# Mutational analysis of a minibinder against V-type sodium ATPase subunit C

The target is subunit C of a V-type sodium ATPase from Atribacterota. Its binding site is formed by several helices and adjoining loops, with nonpolar, polar and charged side chains.

Target sequence: MTTIQMKNCPVNATAYTYIIGRIRALERGLLNNRLLENALKAEDLEQAIRVLSELPYINEVLQNAVKNPSSIDKALTEHFWETLNEILKDQATVPVGLFFQMIYDFNDLKLIIKRHLTKSPNDTEYPASFEWKRALRFISGERNEYLDDVYRKAIDAALTGYENVHNAQVIENLMDRAFLMEVKALADNCESRVIKNWLIAYFIFAYLRSAIRAKFQQTKIDLFRSIYWENPYVRFEDLAEIVTGTDEKVTETIIHHGFRELLPHDVEYKNDPRFLSEMEKNMDNYLMKFLRPYRIQAFGPEPVFGFLYAKFTDVRNLRIILHGKYFQISENEIKSKLRECYYE

Starting 93-residue minibinder: GQPFDPVDRMADFRTEVLGNVGKLSARELKKQNQLFMFNFMLDFEDLDMRKKYALDDFRDAAADALDRAEAGESGPEPGLEAAFDRVLRRLAQ

Predicted complex (target, then binder):
Amino acid sequence: MTTIQMKNCPVNATAYTYIIGRIRALERGLLNNRLLENALKAEDLEQAIRVLSELPYINEVLQNAVKNPSSIDKALTEHFWETLNEILKDQATVPVGLFFQMIYDFNDLKLIIKRHLTKSPNDTEYPASFEWKRALRFISGERNEYLDDVYRKAIDAALTGYENVHNAQVIENLMDRAFLMEVKALADNCESRVIKNWLIAYFIFAYLRSAIRAKFQQTKIDLFRSIYWENPYVRFEDLAEIVTGTDEKVTETIIHHGFRELLPHDVEYKNDPRFLSEMEKNMDNYLMKFLRPYRIQAFGPEPVFGFLYAKFTDVRNLRIILHGKYFQISENEIKSKLRECYYE
Amino acid sequence: GQPFDPVDRMADFRTEVLGNVGKLSARELKKQNQLFMFNFMLDFEDLDMRKKYALDDFRDAAADALDRAEAGESGPEPGLEAAFDRVLRRLAQ
């Protein structure tokens, strides 16, 4: 289904009344702090799954986690897709789900492009979220294969950039650039002020995170530039100062953008691996807090978007708990990684 | 977007785990290996299933080398080095 071309997020409040009623039932399947705490206290993975089985989908989704733990991520991603597709049966909600669809589609396209360019052996497993055969044919030069313009343009830019540099990081950066251009376009066309401002914050956070990672990795500024496009929210000069500057410049730039609360409380910048991890947790929690005031609203697109982000976050928290129990990680270490739930 | 290249991140195994051979017991190295893999899997949740299976194979081989070392059957380093070299190649494909 080619939903990218439907970028408007209307604020017609009555269009969402039916789906919000359905969401109220689905919200009973969301994680909360009590259930997380009980799962954290579980002695092992099997006990954690039994505790989490209060959620009706858990036994079906996680049956293979005990037998094949590497499938945890696949099972949880497929569960998110099933949830998203159920919501999107109501056509009014299609524009609200575009952000989540694009996250997975761009990640799958990166994988497909890199497999094509490296001439990797044929795999029997391809991404479930995308029409991989059409994308592969287009990448191979079959220009008549139908794909949305957004994806065709992104693929062409990434392939062109790879031909010039021959570095897979260029593919990652140019695909991320294209994704962020589409996040900005969603925000521009979104009639909901709440969702629009959420998307803008996400956009800013993505660039700040990328610059800090580039600094930590000592990425050359010319390579880092491949992720950047001119926009009204983040100047390249500010990102470049993070990548090449002092630890103080990172802090100053985050504060300048109004995001002091993202800064880790207990760690020094960059030379402690917890700095970026704590910042990413704070970014995710900021984005969750942004949506919570609207969760009880009986109209508008905001409760729909909030539910989808809540489920997206539940997938992340389930991954953290289940991998943590599988690897026998301490309760405190697991807890330090958990994101805030939509419901407390 | 992934925070780091998974090949570059896996190379850190050499300093964070292999570099502690001789400094830590086999039991302590097992805990460090588990923590390394936990954080790696969280940071790279978008890896394709072929690469995730390569990580499973690494996990099993590293655990076997460390179990043998804990039992006194061998030093851990040859088995860990072999597992590390294999997974690094498979992630780079």
């Amino acid at each position: 289904m080619t939903t990218i071309q439907m970028k408007n997020c209307p604020v017609n409040a009555t269009a969402y009344t039916y789906i919000i009623g359905r969401i109220r039932a689905l919200e009973r399947g969301l994680l909360n702090n009590r259930l997380l705490e009980n799962a954290l206290k579980a002695e092992d993975l099997e006990q954690a799954i039994r505790v989490l089985s209060e959620l009706p989908y858990i036994n079906e989704v996680l049956q293979n986690a005990v037998k094949n733990p590497s499938s945890i991520d696949k099972a949880l991603t497929e569960h998110f897709w099933e949830t998203l597709n159920e919501i999107l049966k109501d056509q009014a909600t299609v524009p609200v789900g575009l952000f989540f669809q694009m996250i997975y589609d761009f990640n799958d396209l990166k994988l497909i492009i890199k497999r094509h360019l490296t001439k990797s052996p044929n795999d029997t497993e391809y991404p479930a979220s995308f029409e991989w055969k059409r994308a592969l044919r287009f990448i191979s030069g079959e220009r008549n294969e139908y794909l949305d313009d957004v994806y065709r343009k992104a693929i062409d830019a990434a392939l062109t950039g790879y031909e010039n540099v021959h570095n897979a990081q260029v593919i990652e950066n140019l695909m991320d650039r294209a994704f962020l251009m589409e996040v900005k376009a969603l925000a521009d066309n979104c009639e909901s002020r709440v969702i629009k401002n959420w998307l803008i914050a996400y956009f800013i956070f993505a660039y700040l995170r990328s610059a800090i990672r580039a600094k930590f990795q000592q990425t050359k500024i010319d390579l880092f530039r491949s992720i950047y496009w001119e926009n009204p929210y983040v100047r390249f000069e500010d990102l470049a100062e993070i990548v090449t500057g002092t630890d103080e410049k990172v802090t100053e730039t985050i504060i300048h953008h109004g995001f002091r609360e993202l800064l880790p409380h207990d760690v020094e910048y960059k030379n402690d691996p917890r700095f970026l991890s704590e910042m990413e947790k704070n970014m995710d929690n900021y984005l969750m807090k942004f949506l919570r005031p609207y969760r009880i609203q009986a109209f508008g697109p905001e409760p729909v978007f909030g539910f989808l982000y809540a489920k997206f976050t539940d997938v992340r928290n389930l991954r953290i708990i289940l991998h943590g129990k599988y690897f026998q990680i301490s309760e405190n270490e697991i807890k330090s990684k958990l994101r805030e739930c939509y419901y407390e | 977007g992934q925070p780091f290249d998974p090949v570059d991140r896996m190379a850190d195994f050499r300093t964070e785990v292999l570099g502690n051979v001789g400094k830590l017991s086999a039991r302590e190295l097992k805990k460090q290996n588990q923590l390394f893999m936990f954080n790696f899997m969280l940071d790279f949740e978008d890896l394709d299933m072929r690469k995730k299976y390569a990580l499973d194979d690494f996990r099993d081989a590293a655990a076997d080398a460390l179990d043998r070392a804990e039992a006194g059957e061998s030093g851990p380093e040859p088995g860990l080095e072999a597992a590390f070299d294999r997974v690094l190649r498979r992630l780079a494909q």

All structures and binding changes here are computed, and none is confirmed by measurement. Each step mutates the parent, meaning the best design so far, and is compared with it.

## Step 1: p.Phe38Leu

For p.Phe38Leu, the predicted result is a large loss of binding relative to the parent. Binder Phe38, in helix 2, lies against target His323, Gly324, Phe327, Ile329 and Lys337. The variant cannot be placed reliably on the target, so its contacts are unknown, but leucine may be too small to replace the flat ring. Phe38 stays.

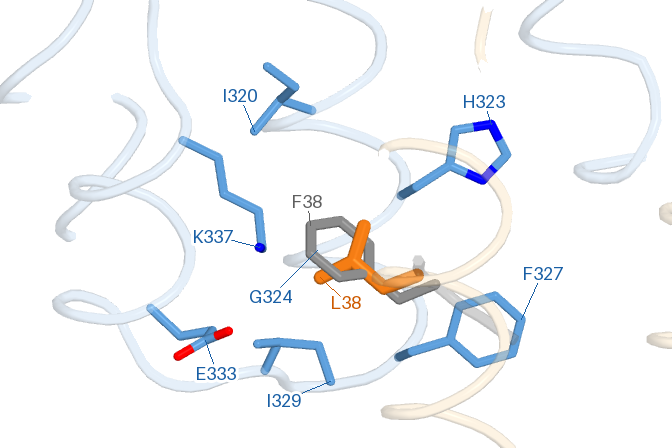
Binder p.Phe38Leu is shown with the old side chain gray, the new one orange, and target residues including His323, Phe327 and Ile329 blue. Only one of the repeated predictions is pictured each time, with dashes for its possible hydrogen bonds; only those that persist from model to model count as bonds in the text.

## Step 2: p.Gln2Asp + p.Tyr53Ser

Applying p.Gln2Asp + p.Tyr53Ser yields a much tighter predicted binder. In the binder's N-terminal loop, Gln2 only grazes target Arg213, whereas Asp2 rests against target Gln217 and hydrogen-bonds to it. In helix 3, position 53 trades marginal contact with target Glu125 for marginal contact with Ser70.

Binder Phe38 also gains contact with target Ile334, and binder Met49 with target Ser70. The new hydrogen bond, the removal of a bulky tyrosine, or both may improve the fit. This variant becomes the parent.

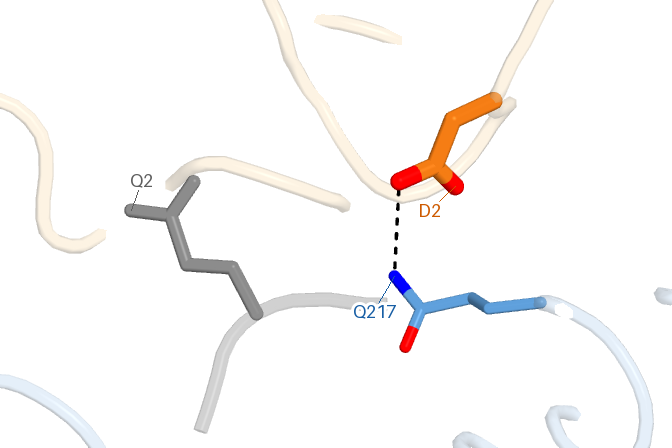
Binder p.Gln2Asp is shown beside target Gln217, with the old binder superimposed on the new pose.

## Step 3: p.Pro3Met + p.Met49Gln

With p.Pro3Met + p.Met49Gln, the binder is expected to bind less avidly. Its loop residue Pro3 sits against target Phe216, while Met49 in helix 3 contacts target Ser70, Lys74 and Tyr126. Both replacements make only glancing contacts, and binder Asp2 loses its hydrogen bond to target Gln217. Poorer packing at either position could be responsible, and neither mutation is kept.

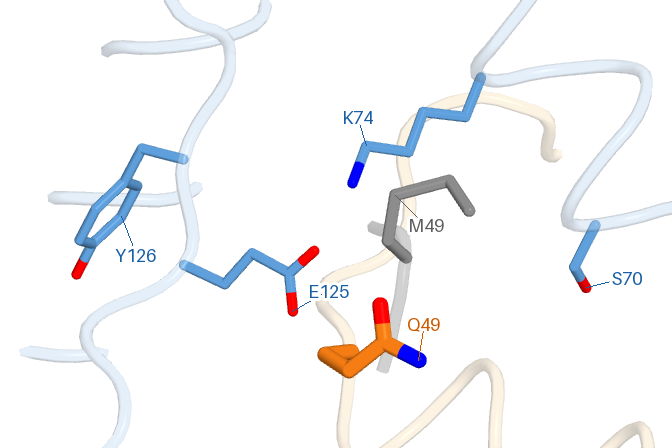
Binder p.Met49Gln is shown with target Ser70, Lys74, Glu125 and Tyr126.

## Step 4: p.Phe38His

The computed outcome of p.Phe38His is a large loss of binding. Binder His38 keeps much of the ring packing and hydrogen-bonds to the target backbone at Ile320 and Gly324, but no longer packs against Ile320 or Ile334. Together with the leucine result, this suggests that the site prefers a large, nonpolar ring. The parent is retained.

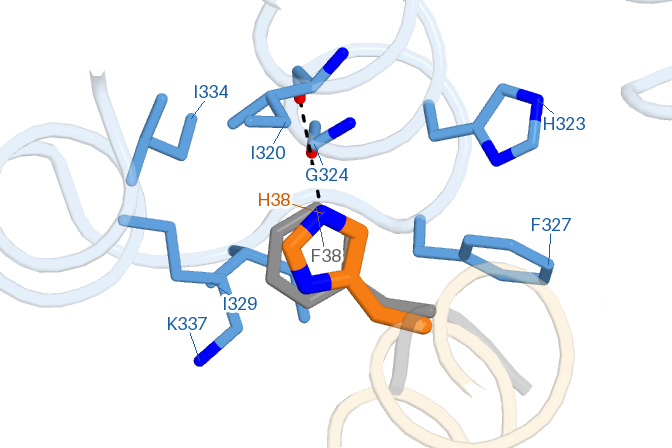
Binder p.Phe38His is shown among target residues including Ile320, Gly324, Phe327 and Ile334.

## Step 5: p.Arg50Met

Predicted binding by the p.Arg50Met variant resembles that of the parent. Binder Arg50, in helix 3, leans on target Pro121, whereas Met50 only brushes target Thr124. The arginine's contact with this loop appears to contribute little, and the mutation is not adopted.

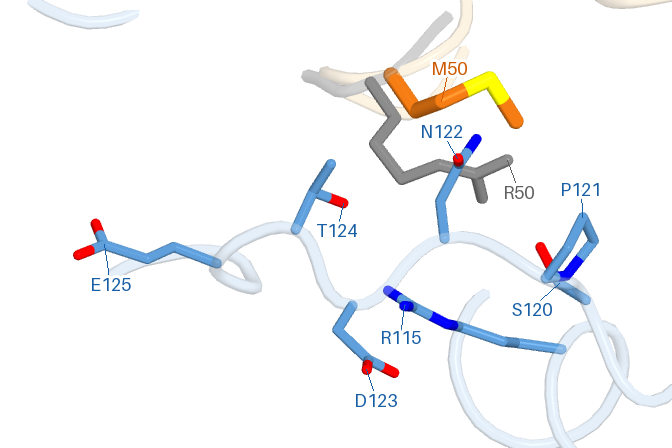
Binder p.Arg50Met is shown with target Arg115 and Ser120 through Glu125.

## Step 6: p.Leu35Val + p.Asn39Thr

When introduced into helix 2, p.Leu35Val + p.Asn39Thr has no real effect on modelled binding. Binder Leu35 contacts target Ile329 and Glu333, and binder Asn39 hydrogen-bonds to target Lys337. The shorter, beta-branched replacements scarcely reach these partners, suggesting that those contacts are secondary. The parent stands.

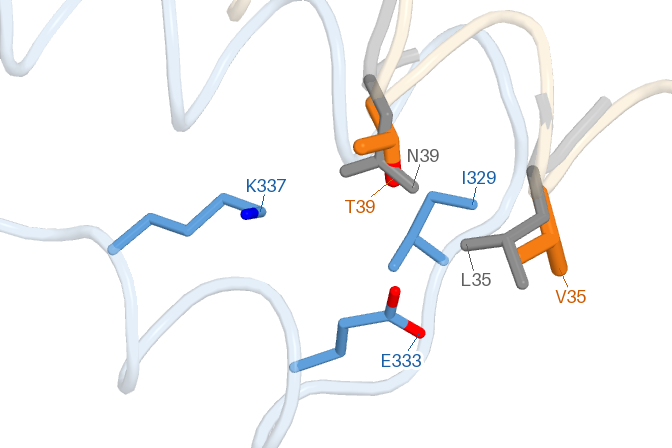
Binder p.Leu35Val + p.Asn39Thr is shown with target Ile329, Glu333 and Lys337.

## Step 7: p.Asp56Ser

For p.Asp56Ser, the result is a large predicted loss relative to the parent. Binder Asp56, in helix 3, lies against target Asn68 and hydrogen-bonds to Ser70. Serine loses that bond and only skims target Asn68 and Pro69, while binder Met41, Asp46 and Met49 also lose some packing. The longer, charged side chain probably helps position the binder, and Asp56 is kept.

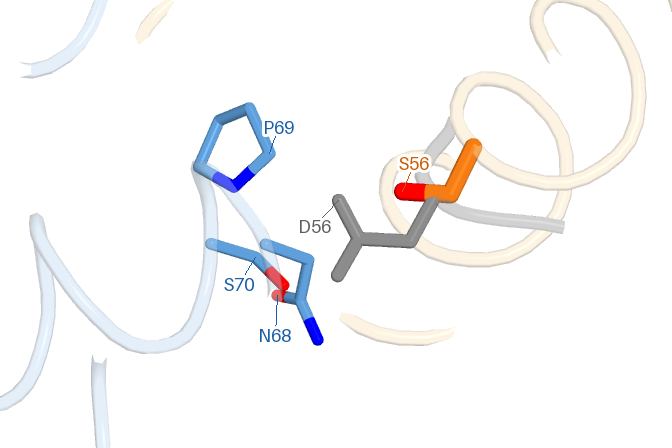
Binder p.Asp56Ser is shown with target Asn68, Pro69 and Ser70.

## Step 8: p.Met41Phe + p.Met49Phe

Applying p.Met41Phe + p.Met49Phe yields a binder predicted to match the parent. In helix 2, binder Phe41 preserves contact with target Pro69 and His323 and adds Phe327. Binder Phe49 still meets target Ser70 and Lys74 but loses its packing and backbone hydrogen bond with Tyr126. Both positions may accept large nonpolar side chains, although opposing effects could cancel. The methionines remain.

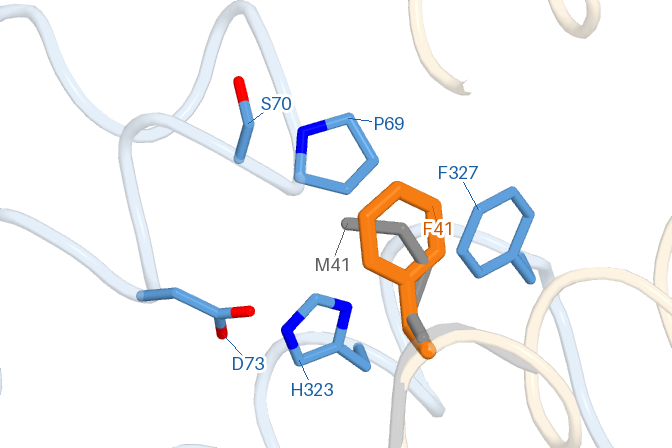
Binder p.Met41Phe is shown with target residues including Pro69, His323 and Phe327.

## Step 9: p.Pro3Trp + p.Asp46Tyr

With p.Pro3Trp + p.Asp46Tyr, the binder is expected to bind far less avidly. Both loop positions add contacts: binder Trp3 reaches target Arg213 and Gln217 as well as Phe216, and binder Tyr46 reaches target Tyr104 as well as Asn107. However, binder Phe38 parts from target Ile334, and binder Met41 from target Pro69. Either bulky replacement may shift the central packing, and the pair is discarded.

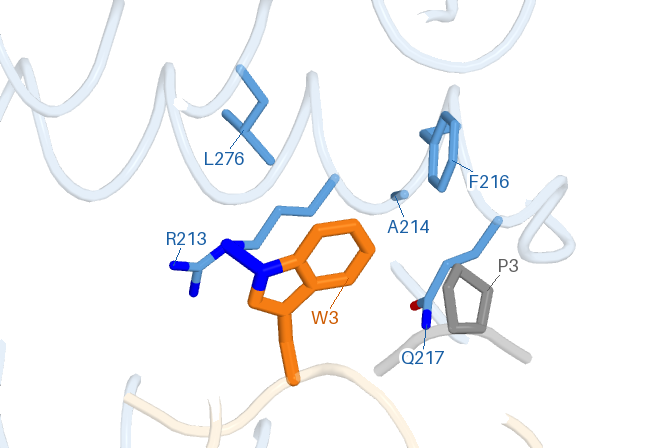
Binder p.Pro3Trp is shown near target Arg213, Phe216 and Gln217, with the old binder superimposed on the new pose.

## Step 10: p.Arg59Tyr

The computed outcome of p.Arg59Tyr is a gain in binding. Binder Arg59, in helix 3, contacts target Tyr326 and Phe327 and hydrogen-bonds to the former. Tyr59 keeps both contacts without that bond, while binder Asp56 gains a hydrogen bond to the backbone of target Ser70. A ring plausibly suits this aromatic surface better than a flexible, charged chain. This variant becomes the parent.

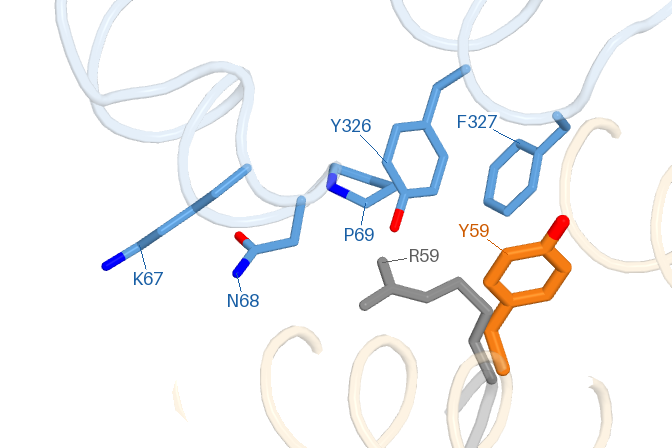
Binder p.Arg59Tyr is shown with target residues including Pro69, Tyr326 and Phe327.

## Step 11: p.Val17Leu + p.Glu70Ile

Predicted binding by the p.Val17Leu + p.Glu70Ile variant is close to the parent's. These binder positions, in helices 1 and 3, make no persistent target contact before or after mutation, which is consistent with the outcome. Neither mutation is carried forward.

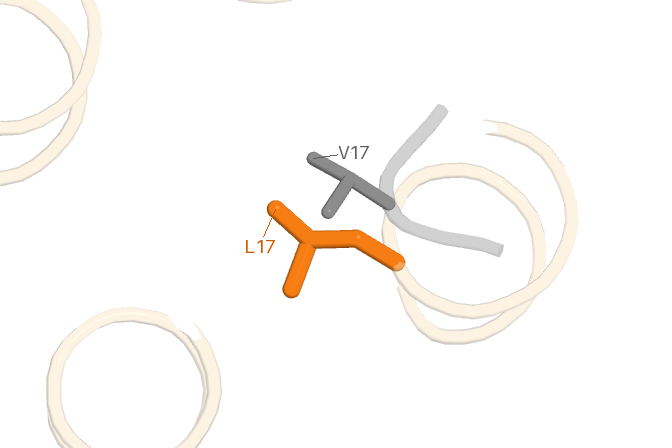
Binder p.Val17Leu is shown with no target residue near enough to draw.

## Step 12: p.Arg50Ala + p.Arg86Asp

Introducing p.Arg50Ala + p.Arg86Asp leaves modelled binding essentially unchanged. In the current parent, Arg50 touches target Pro121 and forms a salt bridge with Asp123, but also lies near the positive charge of target Arg115. Alanine removes both attraction and repulsion, which may offset each other. Binder position 86, in helix 4, has no lasting target contact either way. The parent is retained.

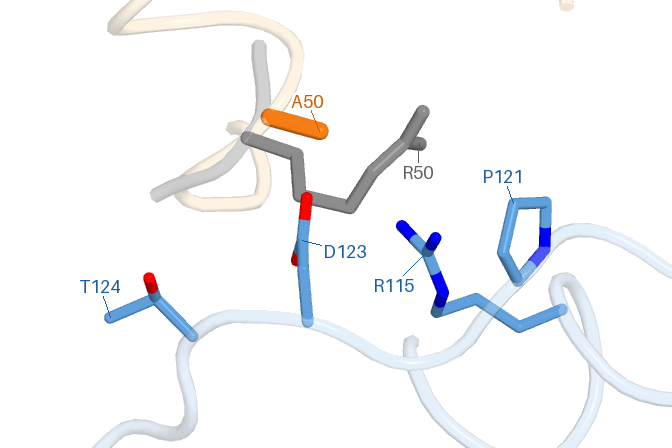
Binder p.Arg50Ala is shown with target Arg115, Pro121, Asp123 and Thr124.

## Step 13: p.Leu42Asp + p.Lys52Asn

For p.Leu42Asp + p.Lys52Asn, the predicted result is a loss relative to the parent. Binder Leu42, in helix 2, lies against target Arg319, Ile320 and Lys337. Asp42 forms salt bridges with target Arg316 and Lys337 but gives up the Arg319 and Ile320 packing. In helix 3, Asn52 loses the lysine's salt bridge to target Asp73. The new charge pairs apparently fail to compensate, though the two effects cannot be separated. Both mutations are dropped.

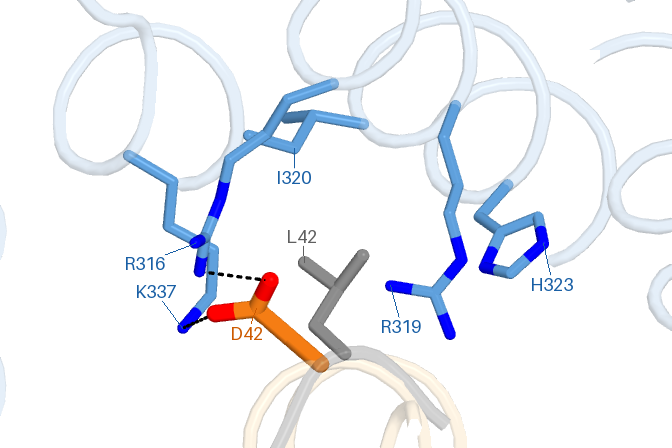
Binder p.Leu42Asp is shown with target residues including Arg316, Arg319, Ile320 and Lys337.

## Step 14: p.Glu45Ala

Applying p.Glu45Ala yields a binder computed to be equivalent to the parent. The binder's loop residue Glu45 forms a salt bridge with target Arg319, whereas alanine has no stable partner. The bridge may do little more than repay the cost of removing water from its charges. The parent stands.

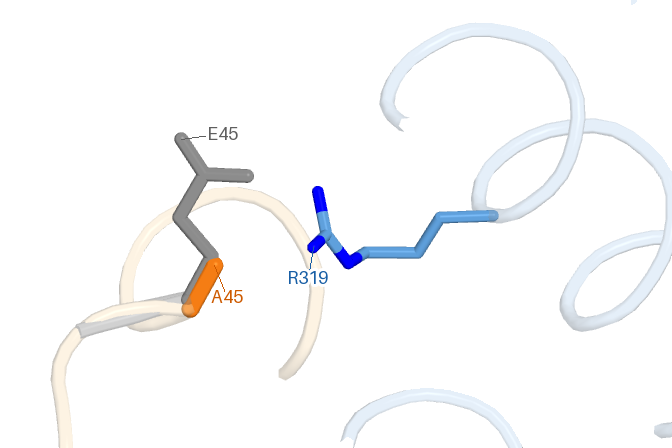
Binder p.Glu45Ala is shown beside target Arg319.

## Step 15: p.Arg50Lys

With p.Arg50Lys, the binder is expected to bind much as before. Binder Lys50 touches target Asp123 but lacks the arginine's salt bridge, its contact with target Pro121 and its proximity to target Arg115. As with methionine and alanine, the position appears tolerant. The mutation is not adopted.

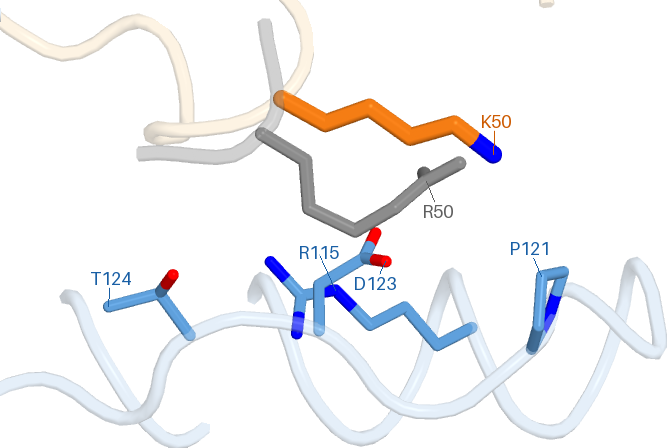
Binder p.Arg50Lys is shown with target Arg115, Pro121, Asp123 and Thr124.

## The p.Gln2Asp + p.Tyr53Ser + p.Arg59Tyr design

The best design overall combines the mutations of steps 2 and 10. It is predicted to bind far better than the starting design, and its interface is modelled with confidence.

Final sequence: GDPFDPVDRMADFRTEVLGNVGKLSARELKKQNQLFMFNFMLDFEDLDMRKKSALDDFYDAAADALDRAEAGESGPEPGLEAAFDRVLRRLAQ

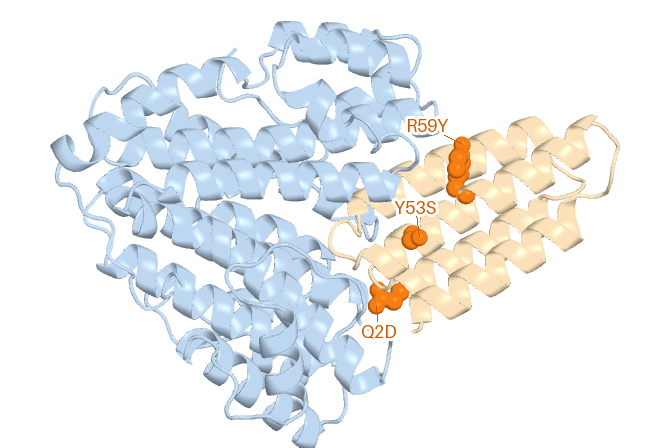
The whole final complex is shown with the target pale blue, the binder pale orange, and side chains that differ from the start as orange spheres.

## What the target wants from a binder

The predictions most clearly favor a nonpolar aromatic ring at binder position 38, against target Ile320, Phe327 and Ile334, and an aspartate at 56 that hydrogen-bonds to target Ser70. They also prefer tyrosine to arginine at 59, beside target Tyr326 and Phe327. Binder Asp2 and Ser53 are favored as a pair. Support for nonpolar side chains at binder positions 41, 42 and 49, and for lysine at 52 opposite target Asp73, is less direct because it comes from combined mutations.

Binder positions 35, 39, 45 and 50 tolerate the replacements tried, despite touching the target. The predictions disfavor leucine or histidine at 38 and serine at 56. They also disfavor the paired changes of bulky rings at 3 and 46, methionine at 3 with glutamine at 49, and aspartate at 42 with asparagine at 52. Added hydrogen bonds or salt bridges do not appear to make up for lost central packing.